# Nanobody substitutions against an archaeal OB domain-containing protein

The target was an OB domain-containing protein from Archaea: MKAKDLRAESKVDSIELTVTSKGEVREFSSRSGAVGKVCDCKVKDADGDELQVTLWNEEIERVQANDRIRISNGWVREWRGNLQVSAGRYGRLEVLK

The starting nanobody, numbered sequentially along its chain, was: QVQLVESGGGLVQTGGSLRLSCAASGRISSDYTIGWFRQAPGKEREFVSSISLGLDILFYANSVKGRFTISRDNAKNTVYLQMNSLKAEDTAVYYCAAVNYFLAVTYKVEVYDYWGQGTQVTVSS

Folding the sequences together gives this model.
């Protein structure tokens, strides 16, 4: 799939993206008191269309700028016209070579 | 289409506690983040705490960790900020704010689309 095929508030079966930059890492707490980390990064698809990917916990350390990644079974959100994709609890993020 | 009303501010002695409420009305969904910000005289508005409503993911500014607790009432569109062990430097107008979900940048003032009127908190020695 390509960025143009994504719809807000829906699943994405599989999308391949190139990471252009990583944002700031933030620490969060859950209601149960567990601690985690989150980071937004900028990415592009093969057509050069820009979007953001949300990285969670260990994903943050696995992904570097200029990496190619695949998100499978991910979720799409939108904010101010910008699409955001994450693997979430049920999806998967792979770093491709 | 979102209105926010803060309450619970007041005068309290150092070491005391206050509980702020942020009542949200209008088109609020589980995709929203509700944040607390504060502004002392002569200073810029700064992040205090936030909660992602759908995920129950909580953020705290370092200056308030361990003293402040953000929570929400599942039966109401209301977010609370429990402020314990208050210090003189906590004196400020406290603002509630809302945005349609964007986790990593919700500490930034410019990200929020809706703001309340503010409630004054004054901590005296």
């Amino acid at each position: 799939m390509k960025a143009k095929d994504l719809r807000a508030e829906s699943k994405v079966d599989s999308i391949e993206l190139t990471v252009t930059s990583k944002g700031e890492v933030r620490e969060f707490s859950s209601r149960s008191g567990a601690v985690g980390k989150v980071c937004d990064c900028k990415v592009k698809d093969a057509d050069g269309d820009e979007l953001q990917v949300t990285l969670w916990n260990e994903e943050i350390e696995r992904v570097q700028a200029n990496d190619r990644i695949r998100i499978s079974n991910g979720w799409v959100r939108e904010w101010r016209g910008n699409l955001q994709v994450s693997a979430g609890r049920y999806g998967r993020l792979e770093v491709l070579k | 289409q979102v209105q926010l009303v803060e309450s619970g501010g007041g005068l309290v002695q150092t070491g005391g506690s206050l509980r702020l409420s942020c009542a949200a009305s209008g088109r609020i969904s589980s995709d929203y983040t509700i944040g607390w910000f504060r502004q002392a005289p002569g200073k810029e508005r700064e992040f205090v705490s936030s909660i992602s409503l759908g995920l129950d993911i909580l953020f705290y500014a370092n200056s308030v960790k361990g003293r402040f607790t953000i929570s929400r009432d599942n039966a109401k569109n209301t977010v609370y900020l429990q402020m314990n062990s208050l210090k003189a430097e906590d004196t400020a107008v406290y603002y509630c704010a809302a945005v349609n979900y964007f986790l990593a940048v919700t500490y930034k003032v410019e990200v929020y689309d809706y703001w309340g009127q503010g409630t004054q908190v004054t901590v005296s020695s």

All structures and binding outcomes here are computed predictions, with no affinity measurements behind them.

## L58M, A104G, V105S

In CDR2, Leu58 lay against target Ser29 and Ser30. In CDR3, Ala104 rested on target Cys39 and Asp40, while Val105 grazed target Arg26.

The result was a predicted gain, making this the best design so far. Met58 kept a backbone bond to target Ser29. Gly104 formed backbone hydrogen bonds with target Arg26 and Asp40, and Ser105 also bonded to Asp40, whose carboxylate probably favored a hydroxyl neighbor.

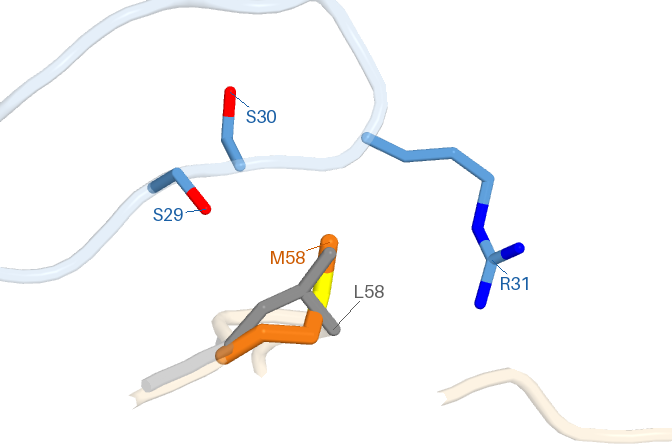
L58M beside target Ser29, Ser30 and Arg31, with old side chains gray, new ones orange and target residues blue. Here and below, any dashes link polar atoms that lie close in one sampled model; some don't hold up in repeat predictions, and the text doesn't count them.

## G104R, T106Q, Y107H, D113Y

Gly104 bonded to target Arg26 and Asp40, Thr106 to Arg26, and Tyr107 to Glu24. Asp113 formed a salt bridge with target Arg80.

A large predicted loss followed. All those bonds disappeared, and Arg104 reached target Gln52 and Gln84 instead, apparently a poor exchange.

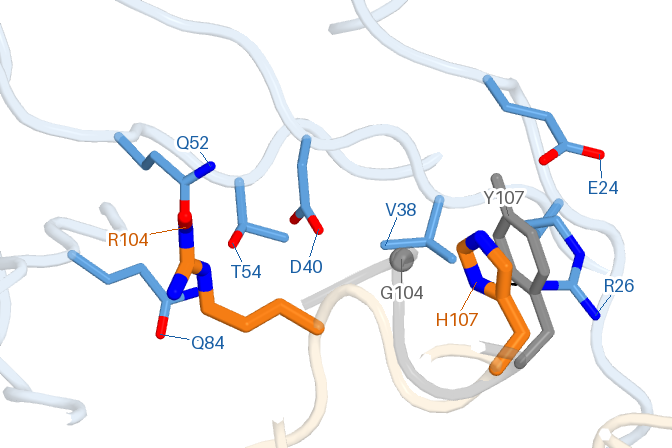
G104R and Y107H with target Glu24, Arg26, Asp40 and Gln52.

## L103I, T106P, E110D

Leu103 touched target Gln84, Thr106 bonded to target Arg26, and Glu110 made a backbone bond to target Arg80.

The predicted effect was negative. Asp110 kept its bond, but neither Ile103 nor Pro106 held a lasting contact. Branching and a rigid ring may have constrained the loop.

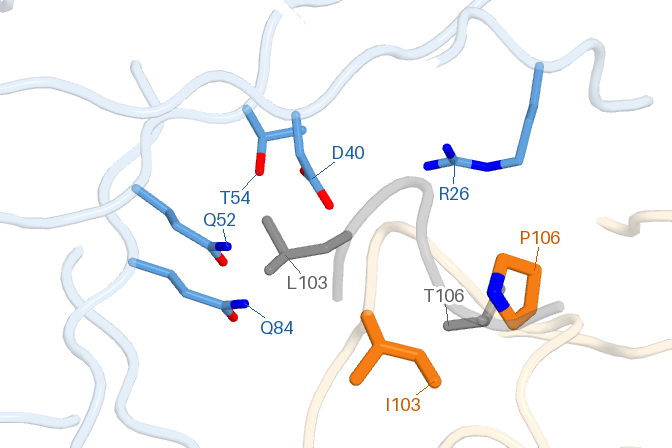
L103I and T106P with target Arg26 and Gln84.

## S29N, N100R, G104A

The binder's Ser29, in CDR1, had no stable contact. Asn100 brushed target Glu9 and Glu78, and Gly104 bonded to target Arg26 and Asp40.

Together these gave a predicted loss. Ala104 lost the Asp40 bond but nestled against target Val38, Cys39 and Asp40, while Arg100 only grazed target Trp79. The contacts did not single out a cause.

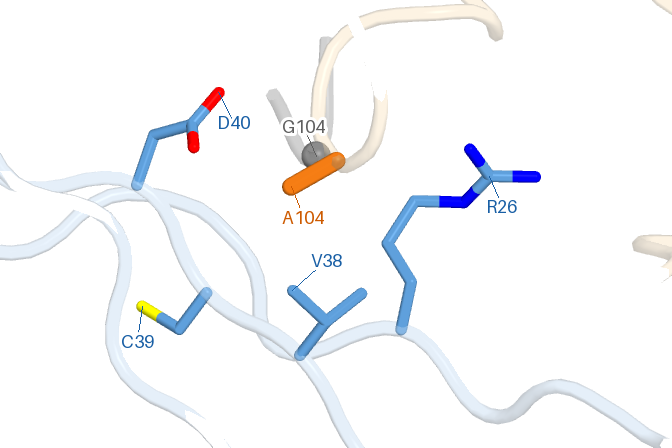
G104A with target Arg26, Val38, Cys39 and Asp40.

## N100Y, F102Y, Y112Q

Asn100 lay near target Glu9 and Glu78, Phe102 leaned on target Trp56, and Tyr112 made a backbone bond to target Arg80.

The predicted loss was large. The complex could not be modelled reliably, leaving no contacts to explain it.

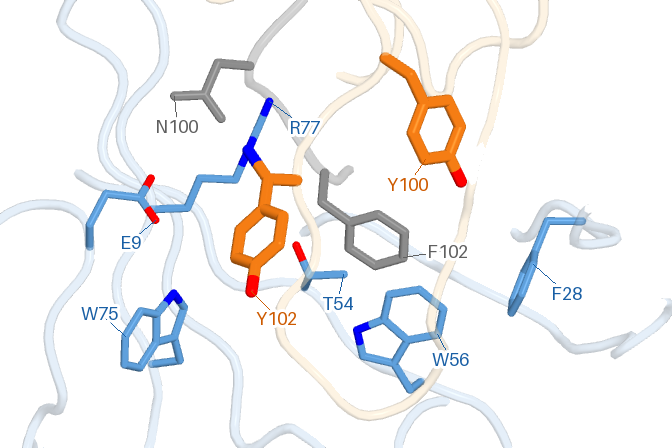
F102Y and N100Y with target Glu9, Trp56 and Arg77.

## L103E, Y107W, V111P, Y112F

Leu103 touched target Gln84 and Tyr107 bonded to target Glu24. Val111 and Tyr112 made backbone bonds to target Trp79 and Arg80, respectively.

This design showed a predicted loss. Pro111 preserved its contacts, but the Glu24 bond and the Arg80 bond at position 112 vanished. Glu103 also brought a negative charge near target Asp40, which was probably unfavorable.

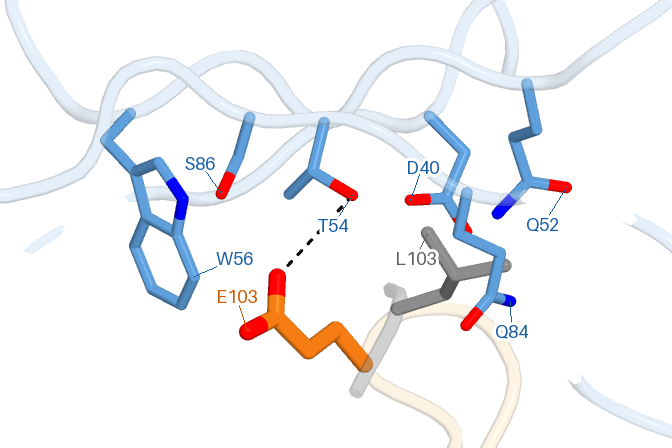
L103E with target Asp40, Trp56 and Gln84.

## D31S, L55N, F59Y, S105T

Asp31 paired with target Arg77, and Leu55 touched target Trp56. Phe59 lay across target Arg26, Glu27, Phe28 and Val38, while Ser105 bonded to target Asp40.

The predicted effect was strongly negative, and no trustworthy binding arrangement emerged. Removing a charge partner and making two hydrophobic residues more polar could both have contributed.

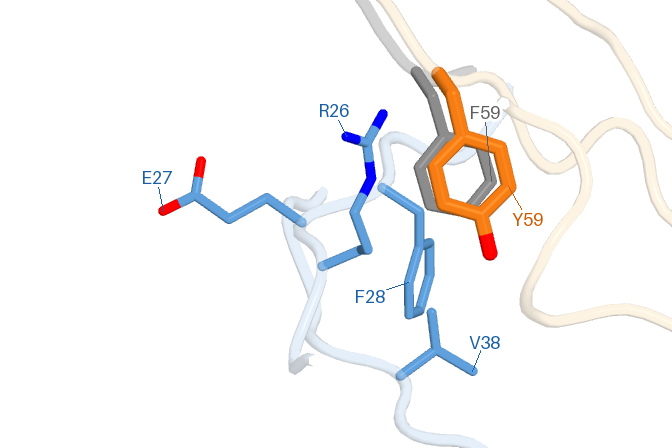
F59Y with target Arg26, Glu27, Phe28 and Val38.

## D31P, D56G, Y112N

Asp31 and Asp56 formed salt bridges with target Arg77 and Arg31, respectively. Tyr112 bonded to target Arg80 through the backbone.

These substitutions brought a large predicted loss. The binder's placement was uncertain, but deleting two acidic partners for target arginines was a plausible cause.

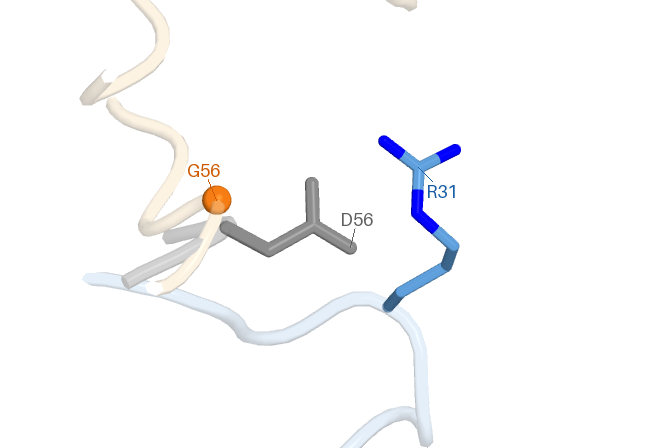
D56G with target Arg31.

## L103I, T106S, E110D

Leu103 contacted target Gln84, while Thr106 and Glu110 bonded to target Arg26 and Arg80, respectively.

A predicted loss resulted, although Ser106 and Asp110 kept both bonds. Ile103 moved to target Val38 and Trp56, and Tyr101 left target Trp79 and Gln84 for Arg77. With both serine and proline at 106 faring poorly, suspicion fell on the shared L103I and E110D.

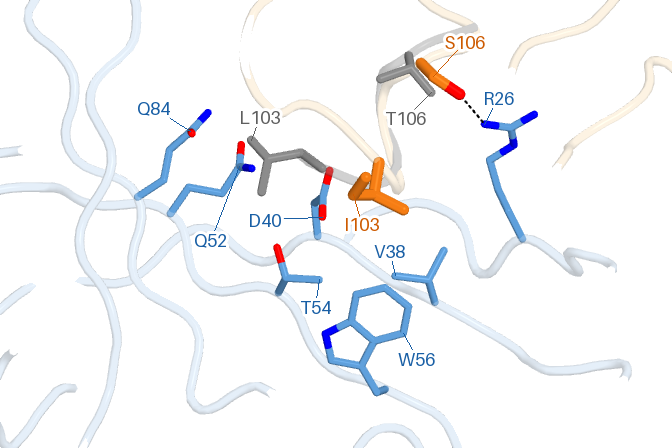
L103I and T106S with target Arg26, Val38, Trp56 and Gln84.

## N100L, S105T, Y107F, V111Y

Asn100 skimmed target Glu9 and Glu78. Ser105 bonded to target Asp40, Tyr107 to Glu24, and Val111 to Trp79.

Here the predicted effect was negative. Phe107, lacking a hydroxyl, lost Glu24, and Thr105 kept only the backbone bond to Asp40. Tyr111 touched Trp79 without bonding. The thinner hydrogen-bond network probably mattered.

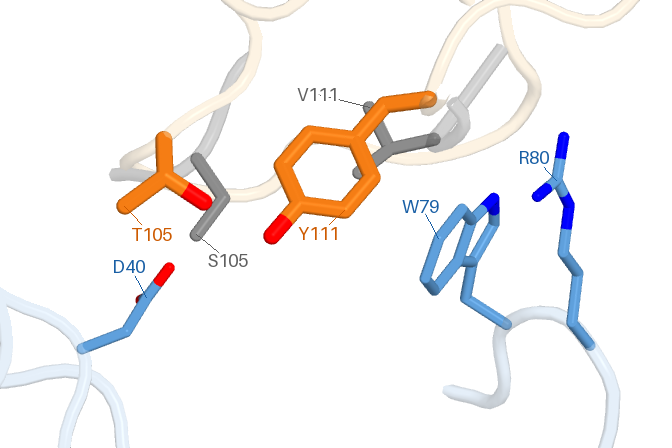
V111Y and S105T with target Asp40, Trp79 and Arg80.

## S52N, L103A, G104A, T106V

The binder's Ser52, in CDR2, made no persistent contact. Leu103 touched target Gln84, Gly104 bonded to target Arg26 and Asp40, and Thr106 bonded to Arg26.

The combination produced a predicted gain and became the best design so far. Ala104 kept both backbone bonds and fitted against target Arg26, Val38 and Cys39. Phe102 gained a backbone bond to target Gln84, although the side-chain bonds at 105 and 106 were lost. Since G104A had earlier accompanied a loss, context apparently mattered; the smaller Ala103 may have let the loop settle.

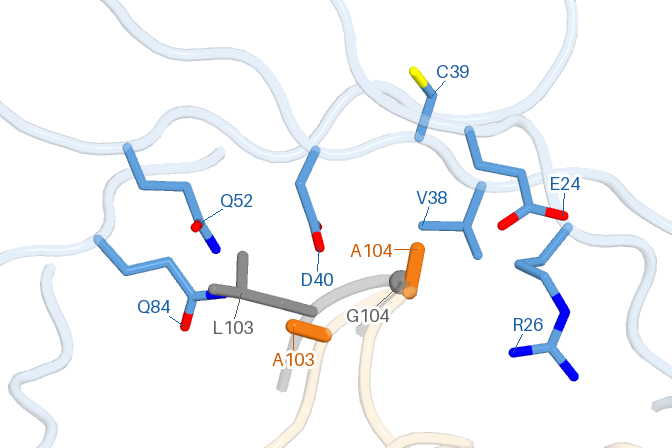
G104A and L103A with target Arg26, Val38, Cys39, Asp40 and Gln84.

## D31F, L55V, D56N, S105G

Asp31 and Asp56 still paired with target Arg77 and Arg31. Leu55 grazed target Trp56, and Ser105 made a backbone bond to target Asp40.

The outcome was a large predicted loss. Phe31 and Asn56 still touched their arginines, but neither could form a salt bridge, suggesting that contact alone could not replace charge. Ala104 also lost its bond to target Arg26.

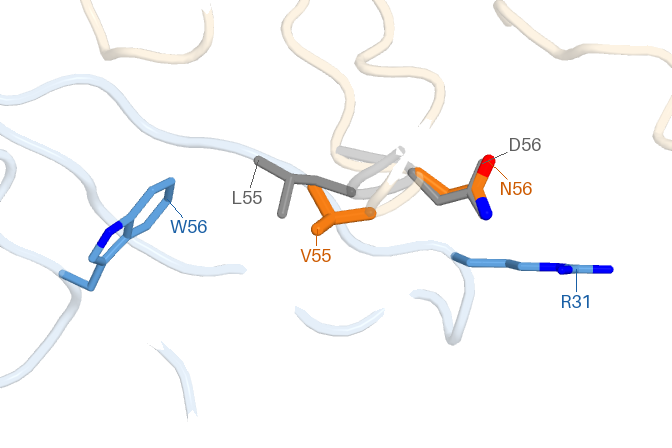
D56N and L55V with target Arg31 and Trp56.

## N100R, A103G, A104G, S105R

Asn100 brushed target Trp79, and Ala103 brushed Asp40, Gln52 and Gln84. Ala104 fitted against target Arg26, Val38 and Cys39, while Ser105 bonded to Asp40.

The predicted effect was negative, despite new salt bridges from Arg100 to target Glu9 and from Arg105 to Asp40. Gly104 lost the close fit and the Arg26 bond, and two adjacent glycines may have loosened the loop.

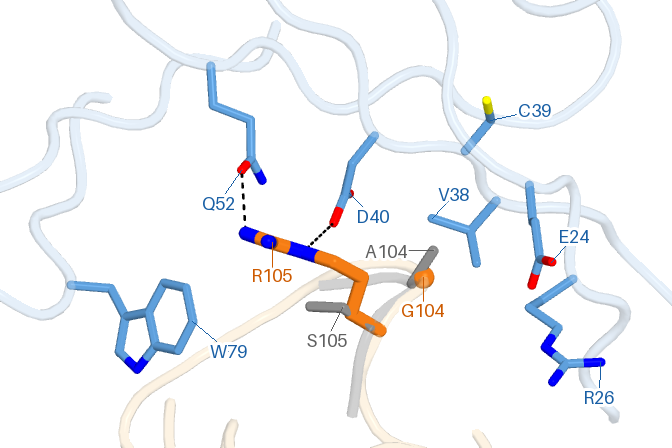
A104G and S105R with target Arg26, Val38, Asp40 and Gln52.

## D56T, F59P, D113L

Asp56 and Asp113 paired with target Arg31 and Arg80, respectively. Phe59 covered target Arg26, Glu27, Phe28 and Val38.

A large predicted loss ensued, with no dependable model of the complex. Two salt bridges and a broad aromatic contact were removed at once, so their costs could not be separated.

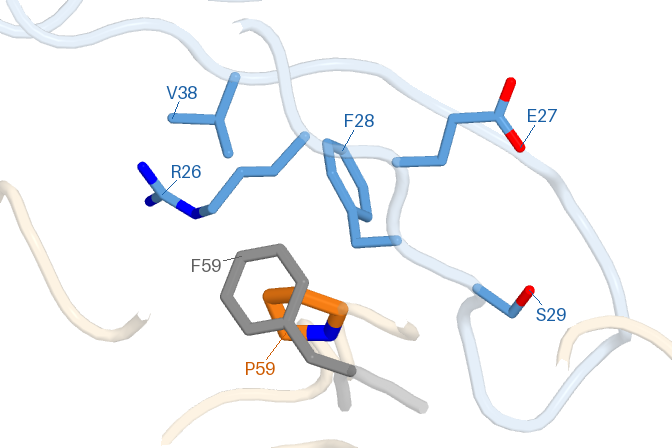
F59P with target Arg26, Glu27, Phe28 and Val38.

## D31E, F59Y, S105E

Asp31 paired with target Arg77, Phe59 spanned the patch around target Phe28, and Ser105 bonded to target Asp40.

This gave a large predicted loss, even though Glu31 preserved the salt bridge. Tyr59 and Ala104 lost their contact and bond, respectively, with target Arg26. Glu105 placed its charge beside Asp40, making repulsion a likely contributor.

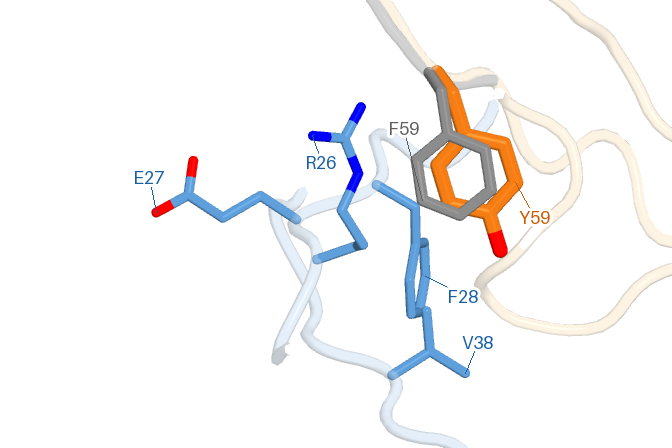
F59Y with target Arg26, Glu27, Phe28 and Val38.

## V99L, A104Y, E110M, Y112E

Val99 and Tyr112 lightly touched target Trp79 and Arg80, respectively, and Glu110 made a backbone bond to Arg80. Ala104 sat against target Arg26, Val38 and Cys39.

The predicted effect was strongly negative, and the binder could not be placed with confidence. Tyrosine, like arginine earlier, may have been too bulky for position 104.

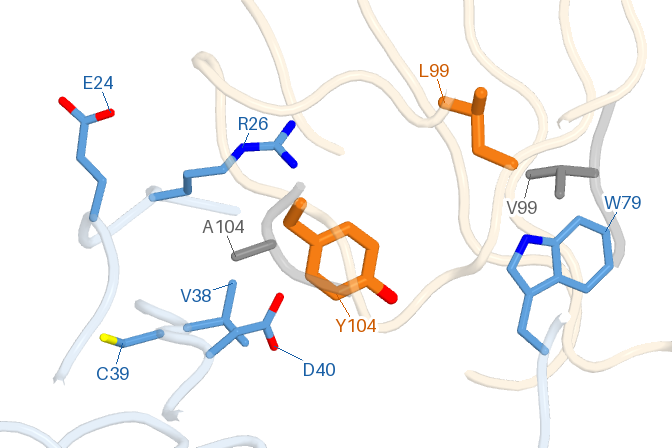
A104Y and V99L with target Arg26, Val38, Cys39 and Trp79.

## Y101W, A103W, V111I

Tyr101 bonded to target Gln52 and rested on Trp79. Ala103 skimmed target Asp40, Gln52 and Gln84, while Val111 touched Trp79 and bonded to Arg80.

These changes yielded a predicted loss. Trp101 spread over target Arg77, Glu78, Trp79 and Gln84 but lost the Gln52 bond. Trp103 added little contact, Ile111 switched its bond to Trp79, and Ser105 lost target Asp40. Extra surface apparently did not repay the missing bonds.

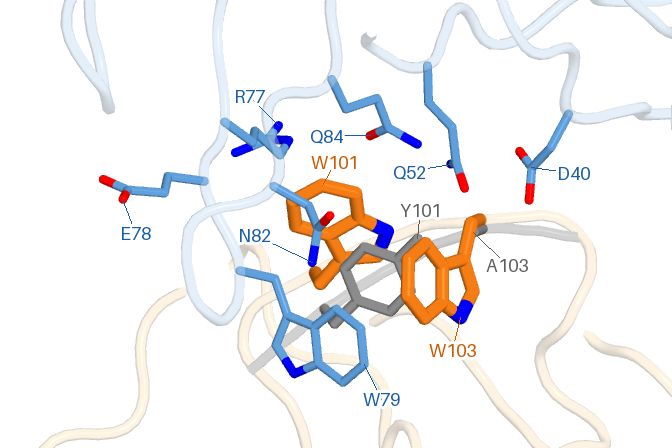
Y101W and A103W with target Asp40, Gln52, Trp79 and Gln84.

## The best design and what the target favors

The best design overall carried S52N, L58M, L103A, V105S and T106V, with position 104 back at alanine: QVQLVESGGGLVQTGGSLRLSCAASGRISSDYTIGWFRQAPGKEREFVSSINLGLDIMFYANSVKGRFTISRDNAKNTVYLQMNSLKAEDTAVYYCAAVNYFAASVYKVEVYDYWGQGTQVTVSS

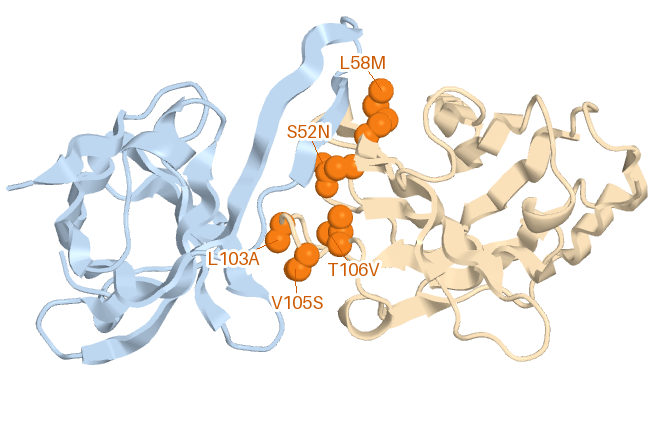
The whole final complex, with the target pale blue, the binder pale orange and side chains differing from the start as orange spheres.

Substitutions always came in groups, so individual preferences remain inferences. The predictions favor aspartates at binder positions 31, 56 and 113, facing target Arg77, Arg31 and Arg80. They favor hydrophobic Ile57 and Phe59 around target Phe28, with the backbone of residue 58 bonded to target Ser29.

In CDR3, they favor small residues at 103–105, with Ala-Ala-Ser bringing the backbone close to target Arg26 and Asp40. Aromatic Tyr101 and Phe102 cover target Trp79 and Trp56, Val111 also meets Trp79, and the hydroxyl of Tyr107 suits target Glu24. The predictions disfavor bulk at 104, acidic side chains near target Asp40, replacing Phe59, and removing the acidic partners of the target's arginines.